# A minibinder against a MiaE-like hydroxylase

The target is a tRNA-(ms[2]io[6]A)-hydroxylase MiaE-like protein from Actinomycetota.

Target sequence: MEAMRPFVTPLTAFHDHTAPSDWLEGLVKAYVGDGLANDFYREIASFVDAETRALVLEVFADSGQAEFVVDRVRAAIEEDPKLGGRLALWGRRLVGEALSQAQRIAADRDSLAALLAGSVDRPGLDLAAIGRMLTRLTEAHTARMTALGLQA

Starting binder sequence: MKKKEEKKLEKKIEERLEVLEIWRLWMKKDIKLFELLKKRKKKKSGDDSEIIKLLIEMVELFIDEMADILKKLVEQVKKEMRRLKRLRRR

Computed backbone of the complex, before any changes:
């Protein structure tokens, strides 16, 4: 799978560089990581046929479980406020590493570069569209951090 | 007998088991997505097939990461359960 190697390496580096030190960091990574992955899947799914895109979006239909995780994390911070600062730094590390690896993937001219450049059957993305995509990902991450009570 | 400490640990374990189940359900969702995408890829060719292949590999790697996190959470719960068992024998 040489064509997919550029994506494998950055995702592996993300996981290696964001190893949680305790169960709370693990829980935060699960919530934030699932959210970022779903946002990224959604962005890429916009480039496939409508039927496949609908299947992808249907799987992402939310339940009440994200709200439960948010409530659990907020309760832990209320019990021990020192956790708020530590978990905020953790969340910033998670998004920073994720954006760094996404940028490396975008700079590589394998599968994602081909997607961004477009084809006969679909238009590619210009720099403004790439910028808007990254802004959407960052805004969604900020919203998740705010939901956890981690506004730094 | 340290009944207060025992009850506090029991509640903590119950809360963590609940979180563990939510984590498992999220991973199950991604496994479902992985299987659906594999099935769709077989029906596609050209650029669509390559984009779906990209999605499949990304989902698979995320599933692997979630499995590692889940394993760590399970081990934490196991340690707490062993501590509870020791408290109950005193």
């Amino acid at each position: 799978m040489e064509a997919m190697r550029p994506f494998v390496t950055p995702l592996t580096a993300f996981h290696d560089h964001t190893a949680p030190s305790d169960w709370l960091e693990g829980l935060v990574k699960a919530y934030v990581g699932d959210g970022l992955a779903n946002d990224f899947y959604r962005e890429i799914a916009s480039f496939v046929d409508a039927e496949t895109r609908a299947l992808v979006l249907e799987v992402f239909a939310d339940s009440g479980q994200a709200e439960f995780v948010v409530d659990r994390v907020r309760a832990a911070i209320e019990e021990d406020p020192k956790l708020g600062g530590r978990l905020a730094l953790w969340g910033r590390r998670l998004v920073g590493e994720a954006l760094s690896q996404a940028q490396r993937i975008a700079a590589d001219r394998d599968s994602l570069a081909a997607l961004l450049a477009g084809s006969v059957d679909r238009p590619g993305l210009d720099l403004a569209a790439i910028g808007r995509m990254l802004t959407r990902l960052t805004e969604a991450h900020t919203a998740r951090m705010t939901a956890l009570g981690l506004q730094a | 007998m340290k009944k207060k400490e025992e009850k506090k640990l029991e509640k903590k374990i119950e809360e963590r088991l609940e979180v563990l189940e939510i984590w498992r359900l999220w991973m199950k969702k991604d496994i479902k997505l992985f299987e659906l995408l594999k099935k769709r890829k077989k029906k596609k060719s050209g650029d669509d097939s390559e984009i779906i292949k990209l999605l499949i590999e990304m989902v698979e790697l995320f599933i692997d990461e979630m499995a590692d996190i889940l394993k760590k959470l399970v081990e934490q719960v196991k340690k707490e359960m062993r501590r509870l068992k020791r408290l109950r024998r005193r």

All structures and binding outcomes here are predictions from a modelled interface, not measurements.

## The second helix and its neighbours

The first step combines Ile51Asn, Ile52Ser and Met58Trp in the binder's second helix, and predicted binding is weaker. Ile51 lies against target Phe47, Val48, Leu115 and Arg122, whereas Asn51 offers only a hydrogen bond to the Phe47 backbone. Ser52 gives up target Thr52, and Trp58 leaves target Tyr41 and Ile44 for Ile105. Lost hydrophobic packing is a likely cause, although the replacements cannot be judged separately. The starting design remains the running best.

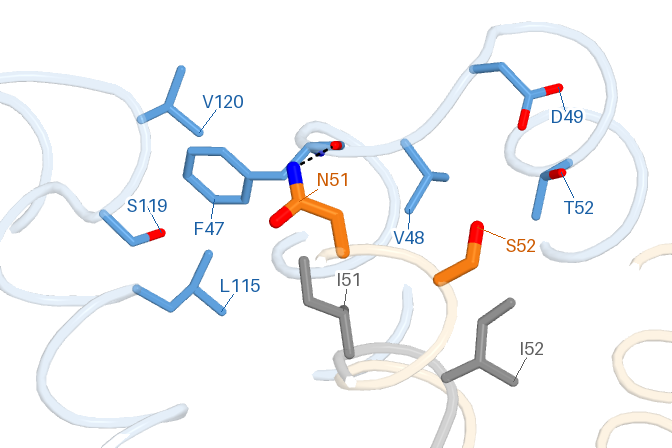
Ile51Asn and Ile52Ser near target Phe47, Val48 and Thr52, with old side chains gray, new ones orange and target residues blue. These views use one predicted model apiece and draw its polar contacts as dashes; the text counts only contacts that most of the models share.

With Leu37Tyr in the first helix and Ile51Asp and Glu65Arg in the second, the design ranks far lower and is discarded. The binder cannot be placed reliably, so its new contacts are unknown. Burying a carboxylate beside target Phe47, Val48 and Leu115 is plausibly costly, but the other replacements may contribute.

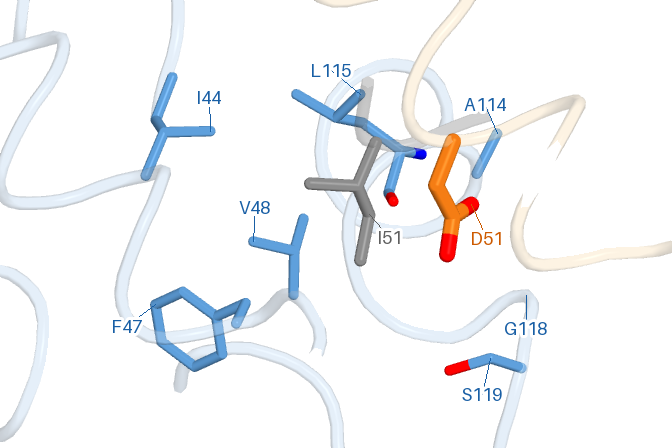
The site of Ile51Asp, with target Ile44, Phe47, Val48 and Leu115.

Ile52Met alone improves predicted binding and becomes the running best. The side chain moves from target Thr52 to Val48, a nonpolar partner that may suit flexible methionine. Binder Asp30 also gains a hydrogen bond to target Tyr41, so the benefit need not be local.

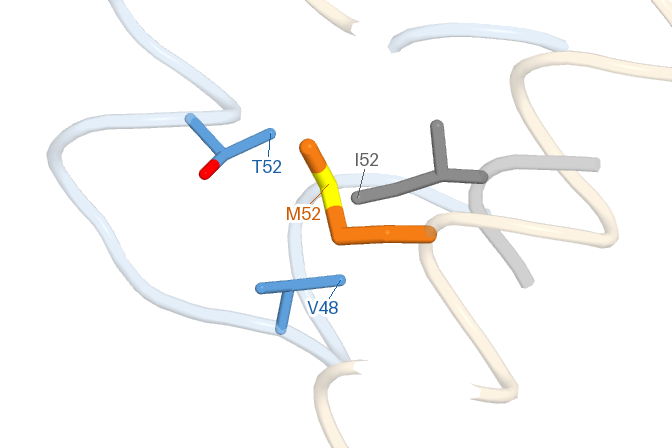
Ile52Met beside target Val48 and Thr52.

Glu65Val reduces predicted binding and is dropped. Glutamate rests on target Leu11 and hydrogen-bonds to Thr12, while valine only grazes Leu11. The position seems to need more reach or a polar tip.

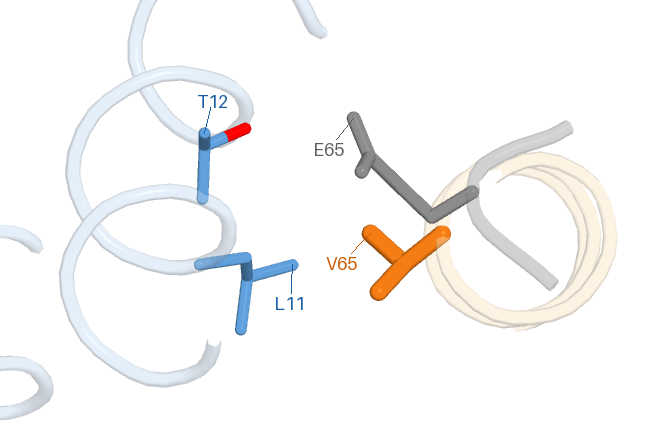
Glu65Val with target Leu11 and Thr12.

When Leu25Gly, Met58Ile and Leu61Gly enter together, the modelled interface deteriorates, and none is kept. Gly25 loses most of its contact with target Gln65, as does Gly61 with target Val8 and Leu11. Ile58 retains target Tyr41 but exchanges Ile44 for Phe40. Glycine both removes packing surface and tends to destabilize helices, and either effect could matter.

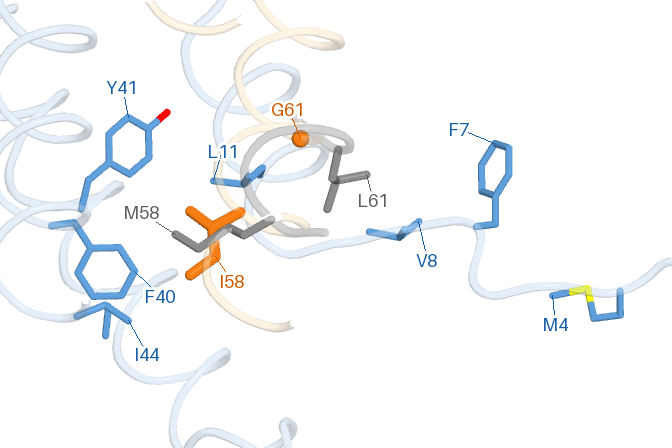
Met58Ile and Leu61Gly among target Val8, Leu11, Phe40, Tyr41 and Ile44.

## The middle of the interface

Ile22Ala, in the first helix, ranks higher and is carried forward. Isoleucine contacts target Ala30, Gln65, Phe68 and Val69, of which alanine keeps only Phe68. The binder shifts, however, bringing its Val19 against target Arg72 and its Trp23 against target Leu27 and Tyr31. The smaller residue may let the helix settle more favorably.

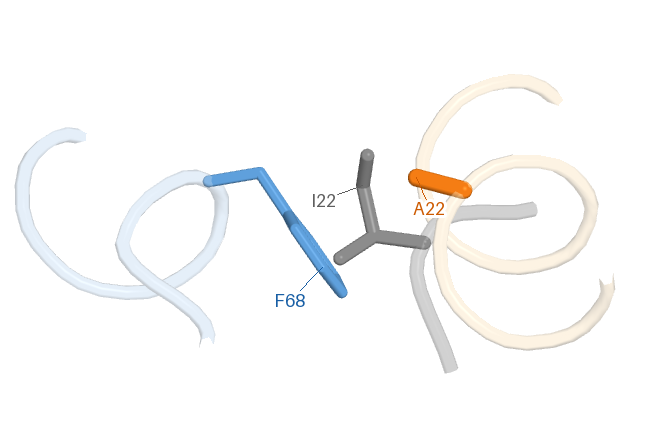
Ile22Ala beside target Phe68, with the old binder superimposed on the new pose.

The next step makes Met52Ile, Glu57Asp and Phe62Asp, and predicted binding is stronger, giving a new running best. Position 52 touches target Thr52 both before and after. Asp57 loses the glutamate's contact with target Phe7 and its salt bridge to Arg109. Phe62 lies across target Gly33, Asp34, Ala37 and Tyr41, whereas Asp62 makes only glancing contacts. These local losses do not explain the gain. The binder shifts again, and its Glu15 now hydrogen-bonds to target Trp23, so the overall placement may be responsible.

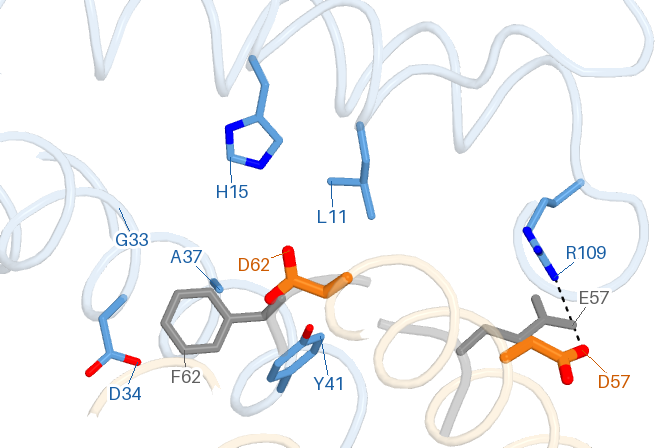
Phe62Asp and Glu57Asp with target Gly33, Asp34, Ala37, Tyr41 and Arg109.

Trp26Tyr with Leu61Gln improves the modelled interface, and both are retained. Tyr26 stays against target Gly33 and Asp34, trades Ala30 for Ala37 and adds a hydrogen bond to the Gly33 backbone. Position 61 is marginal with either residue. Binder Asp30 also no longer sits close to the like-charged target Asp34. The new bond and reduced repulsion are plausible explanations, though neither replacement is tested alone.

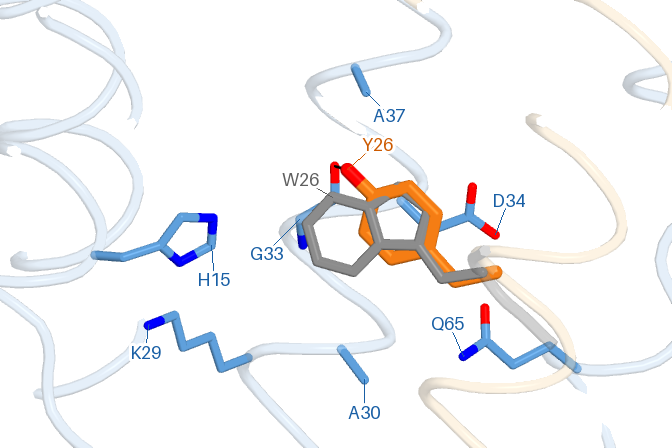
Trp26Tyr near target Ala30, Gly33, Asp34 and Ala37.

## The connecting loop and the charged edges

Lys44Tyr in the binder's loop and Asp48Glu just beyond it leave predicted binding essentially unchanged, so the running best stands. Tyr44 replaces a salt bridge to target Asp49 with hydrogen bonds to Asp49 and Thr52, and both new side chains touch target Val48. The gains and losses may roughly cancel.

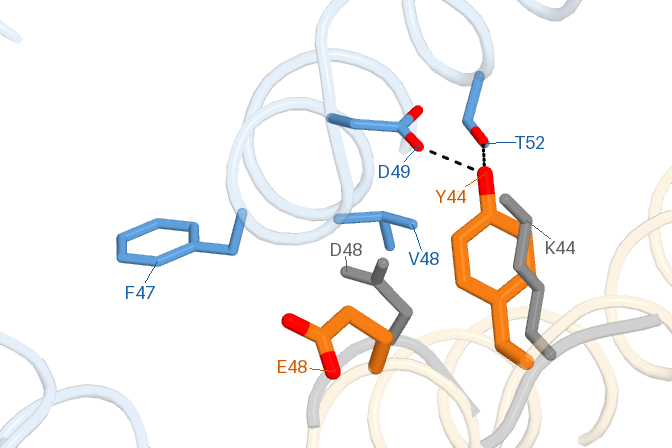
Lys44Tyr and Asp48Glu with target Val48, Asp49 and Thr52.

At the opposite end of the interface, Glu15Arg ranks about the same and is not adopted. Arginine still lies against target Trp23 but lacks the glutamate's hydrogen bond, suggesting that this bond contributes little.

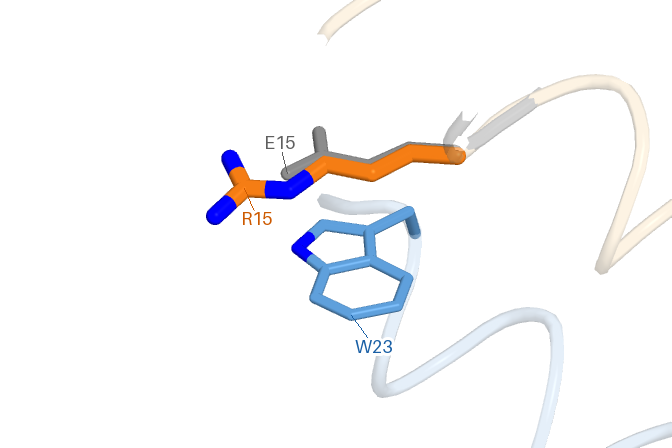
Glu15Arg beside target Trp23.

Arg40Ile, late in the first helix, makes no appreciable difference to predicted binding and is set aside. Salt bridges to target Asp49 and Glu51 disappear, while packing against Thr52 and Leu55 persists. Ion pairs near solvent often yield little net benefit, which may apply here.

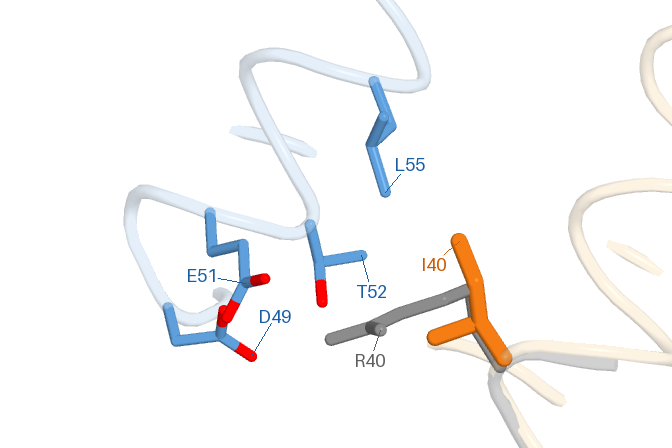
Arg40Ile with target Asp49, Glu51, Thr52 and Leu55.

Arg40Tyr also ranks level with the running best, which keeps its arginine. Tyrosine lies against target Glu51 and Leu55 without either salt bridge. All three residues tried here reach Leu55, so that contact may matter more than charge.

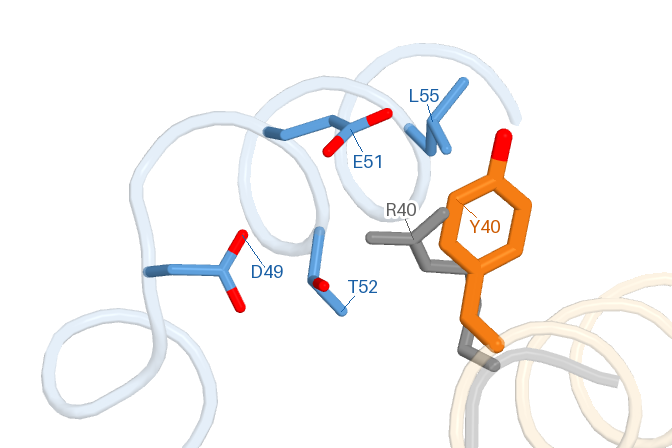
Arg40Tyr with target Asp49, Glu51, Thr52 and Leu55.

After Asp48Lys, predicted binding is effectively unchanged, and aspartate stays. Lysine turns a like-charge approach to target Asp49 into a salt bridge and touches Val48. Losses elsewhere, including binder Leu25 against target Gln65, may offset this apparent advantage.

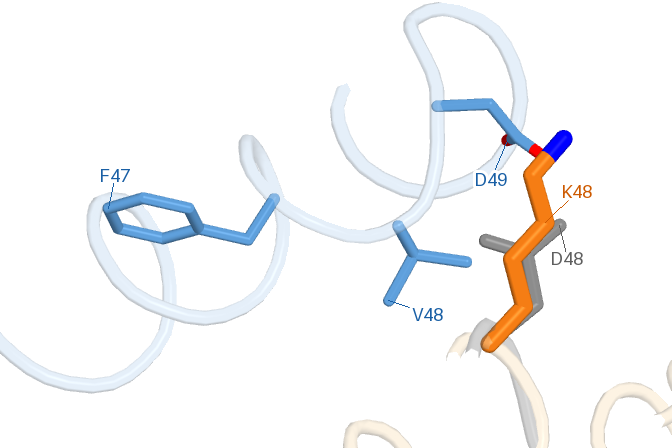
Asp48Lys near target Phe47, Val48 and Asp49.

Asp47Glu ranks about equally and is not carried forward. Either acid hydrogen-bonds to target Ser119 and pairs with Arg122. Glutamate avoids the nearby target Asp121, apparently to little effect.

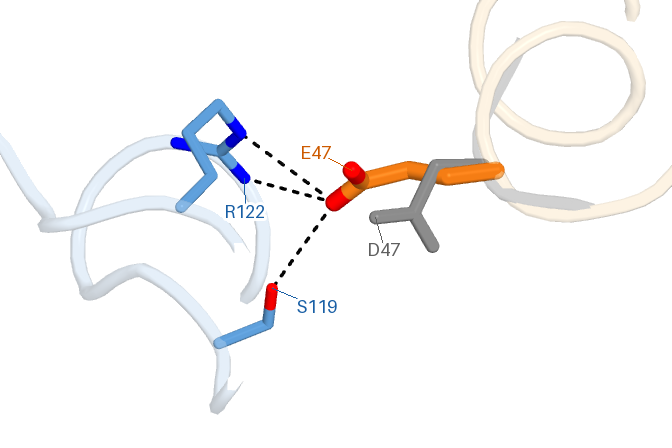
Asp47Glu with target Ser119 and Arg122.

## The helix faces away from the loop

Combining Glu18Arg, Asp57Thr and Gln61Val makes predicted binding far weaker, and the running best is retained. Glu18 forms a salt bridge with target Arg72, whereas Arg18 places a positive charge beside it. Thr57 gains contact with target Met4, and Val61 with target Val8 and Leu11. Repulsion at position 18 is the most evident suspect, but this step does not isolate it.

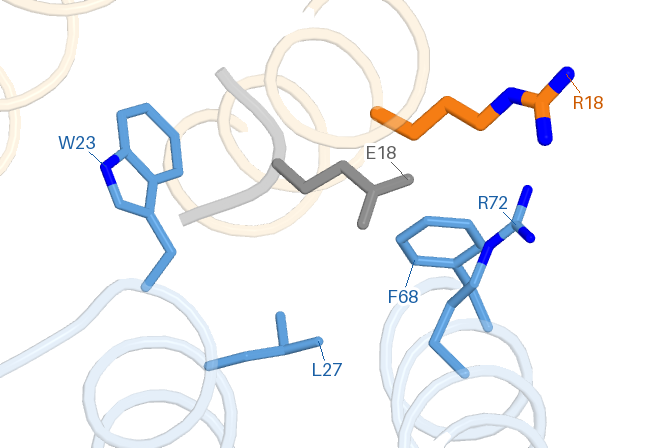
Glu18Arg near target Phe68 and Arg72.

Glu18Gln with Glu65Lys leaves predicted binding much as it was, and neither is adopted. Neutral Gln18 still engages target Arg72, now through a hydrogen bond. Lys65 gives up target Leu11 and Thr12, keeps His15 and forms a salt bridge with Asp16. Each seems to find a workable substitute interaction, although opposing effects could be hidden in the pair.

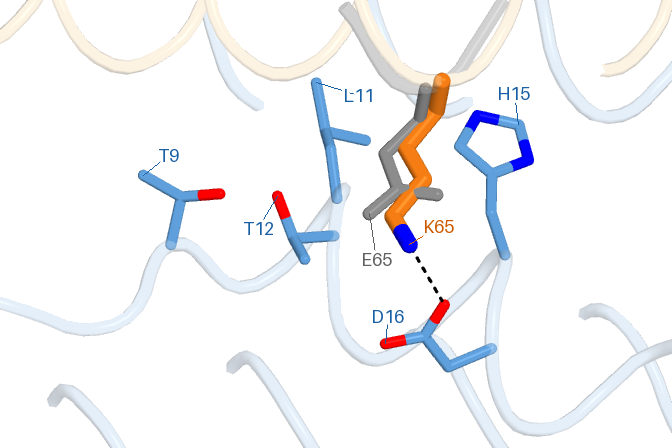
Glu65Lys with target Leu11, Thr12, His15 and Asp16.

## The interface as a whole

The best design overall emerges from the Trp26Tyr and Leu61Gln step and ranks far higher than the start. It also carries Ile22Ala, Glu57Asp and Phe62Asp, with position 52 back at isoleucine, and its interface is predicted with confidence.

Final binder sequence: MKKKEEKKLEKKIEERLEVLEAWRLYMKKDIKLFELLKKRKKKKSGDDSEIIKLLIDMVEQDIDEMADILKKLVEQVKKEMRRLKRLRRR

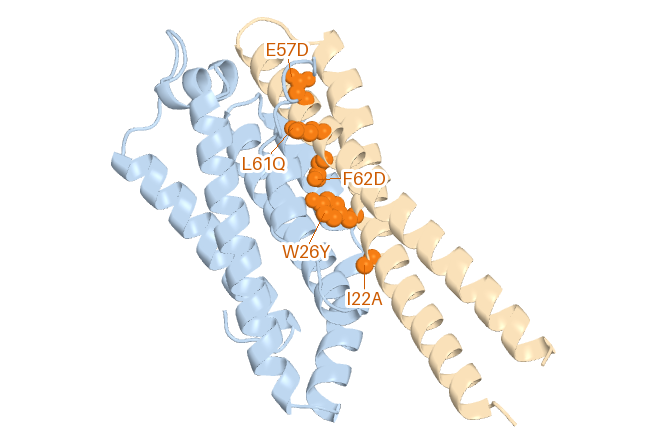
The final complex, with the target pale blue, the binder pale orange and side chains that differ from the start as orange spheres.

The predictions favor a hydrophobic core in which binder Leu33, Ile51, Leu54, Leu55, Met58 and Val59 cover the target surface around Tyr41, Ile44, Phe47 and Val48. On the first helix, they favor a small residue at 22, and the best design has a hydrogen-bonding aromatic at 26. Position 18 appears to suit an acid or neutral amide facing target Arg72, and position 65 a long polar side chain. Position 62 need not be aromatic, since Asp62 ends up hydrogen-bonded to target Tyr41. Binder positions 15, 40, 44, 47 and 48 tolerate the replacements tried without predicted gain.

The predictions argue against valine at 65. Less certainly, because the evidence comes from combined replacements, they also disfavor polar residues at 51, glycine at 25 and 61, and a positive charge at 18.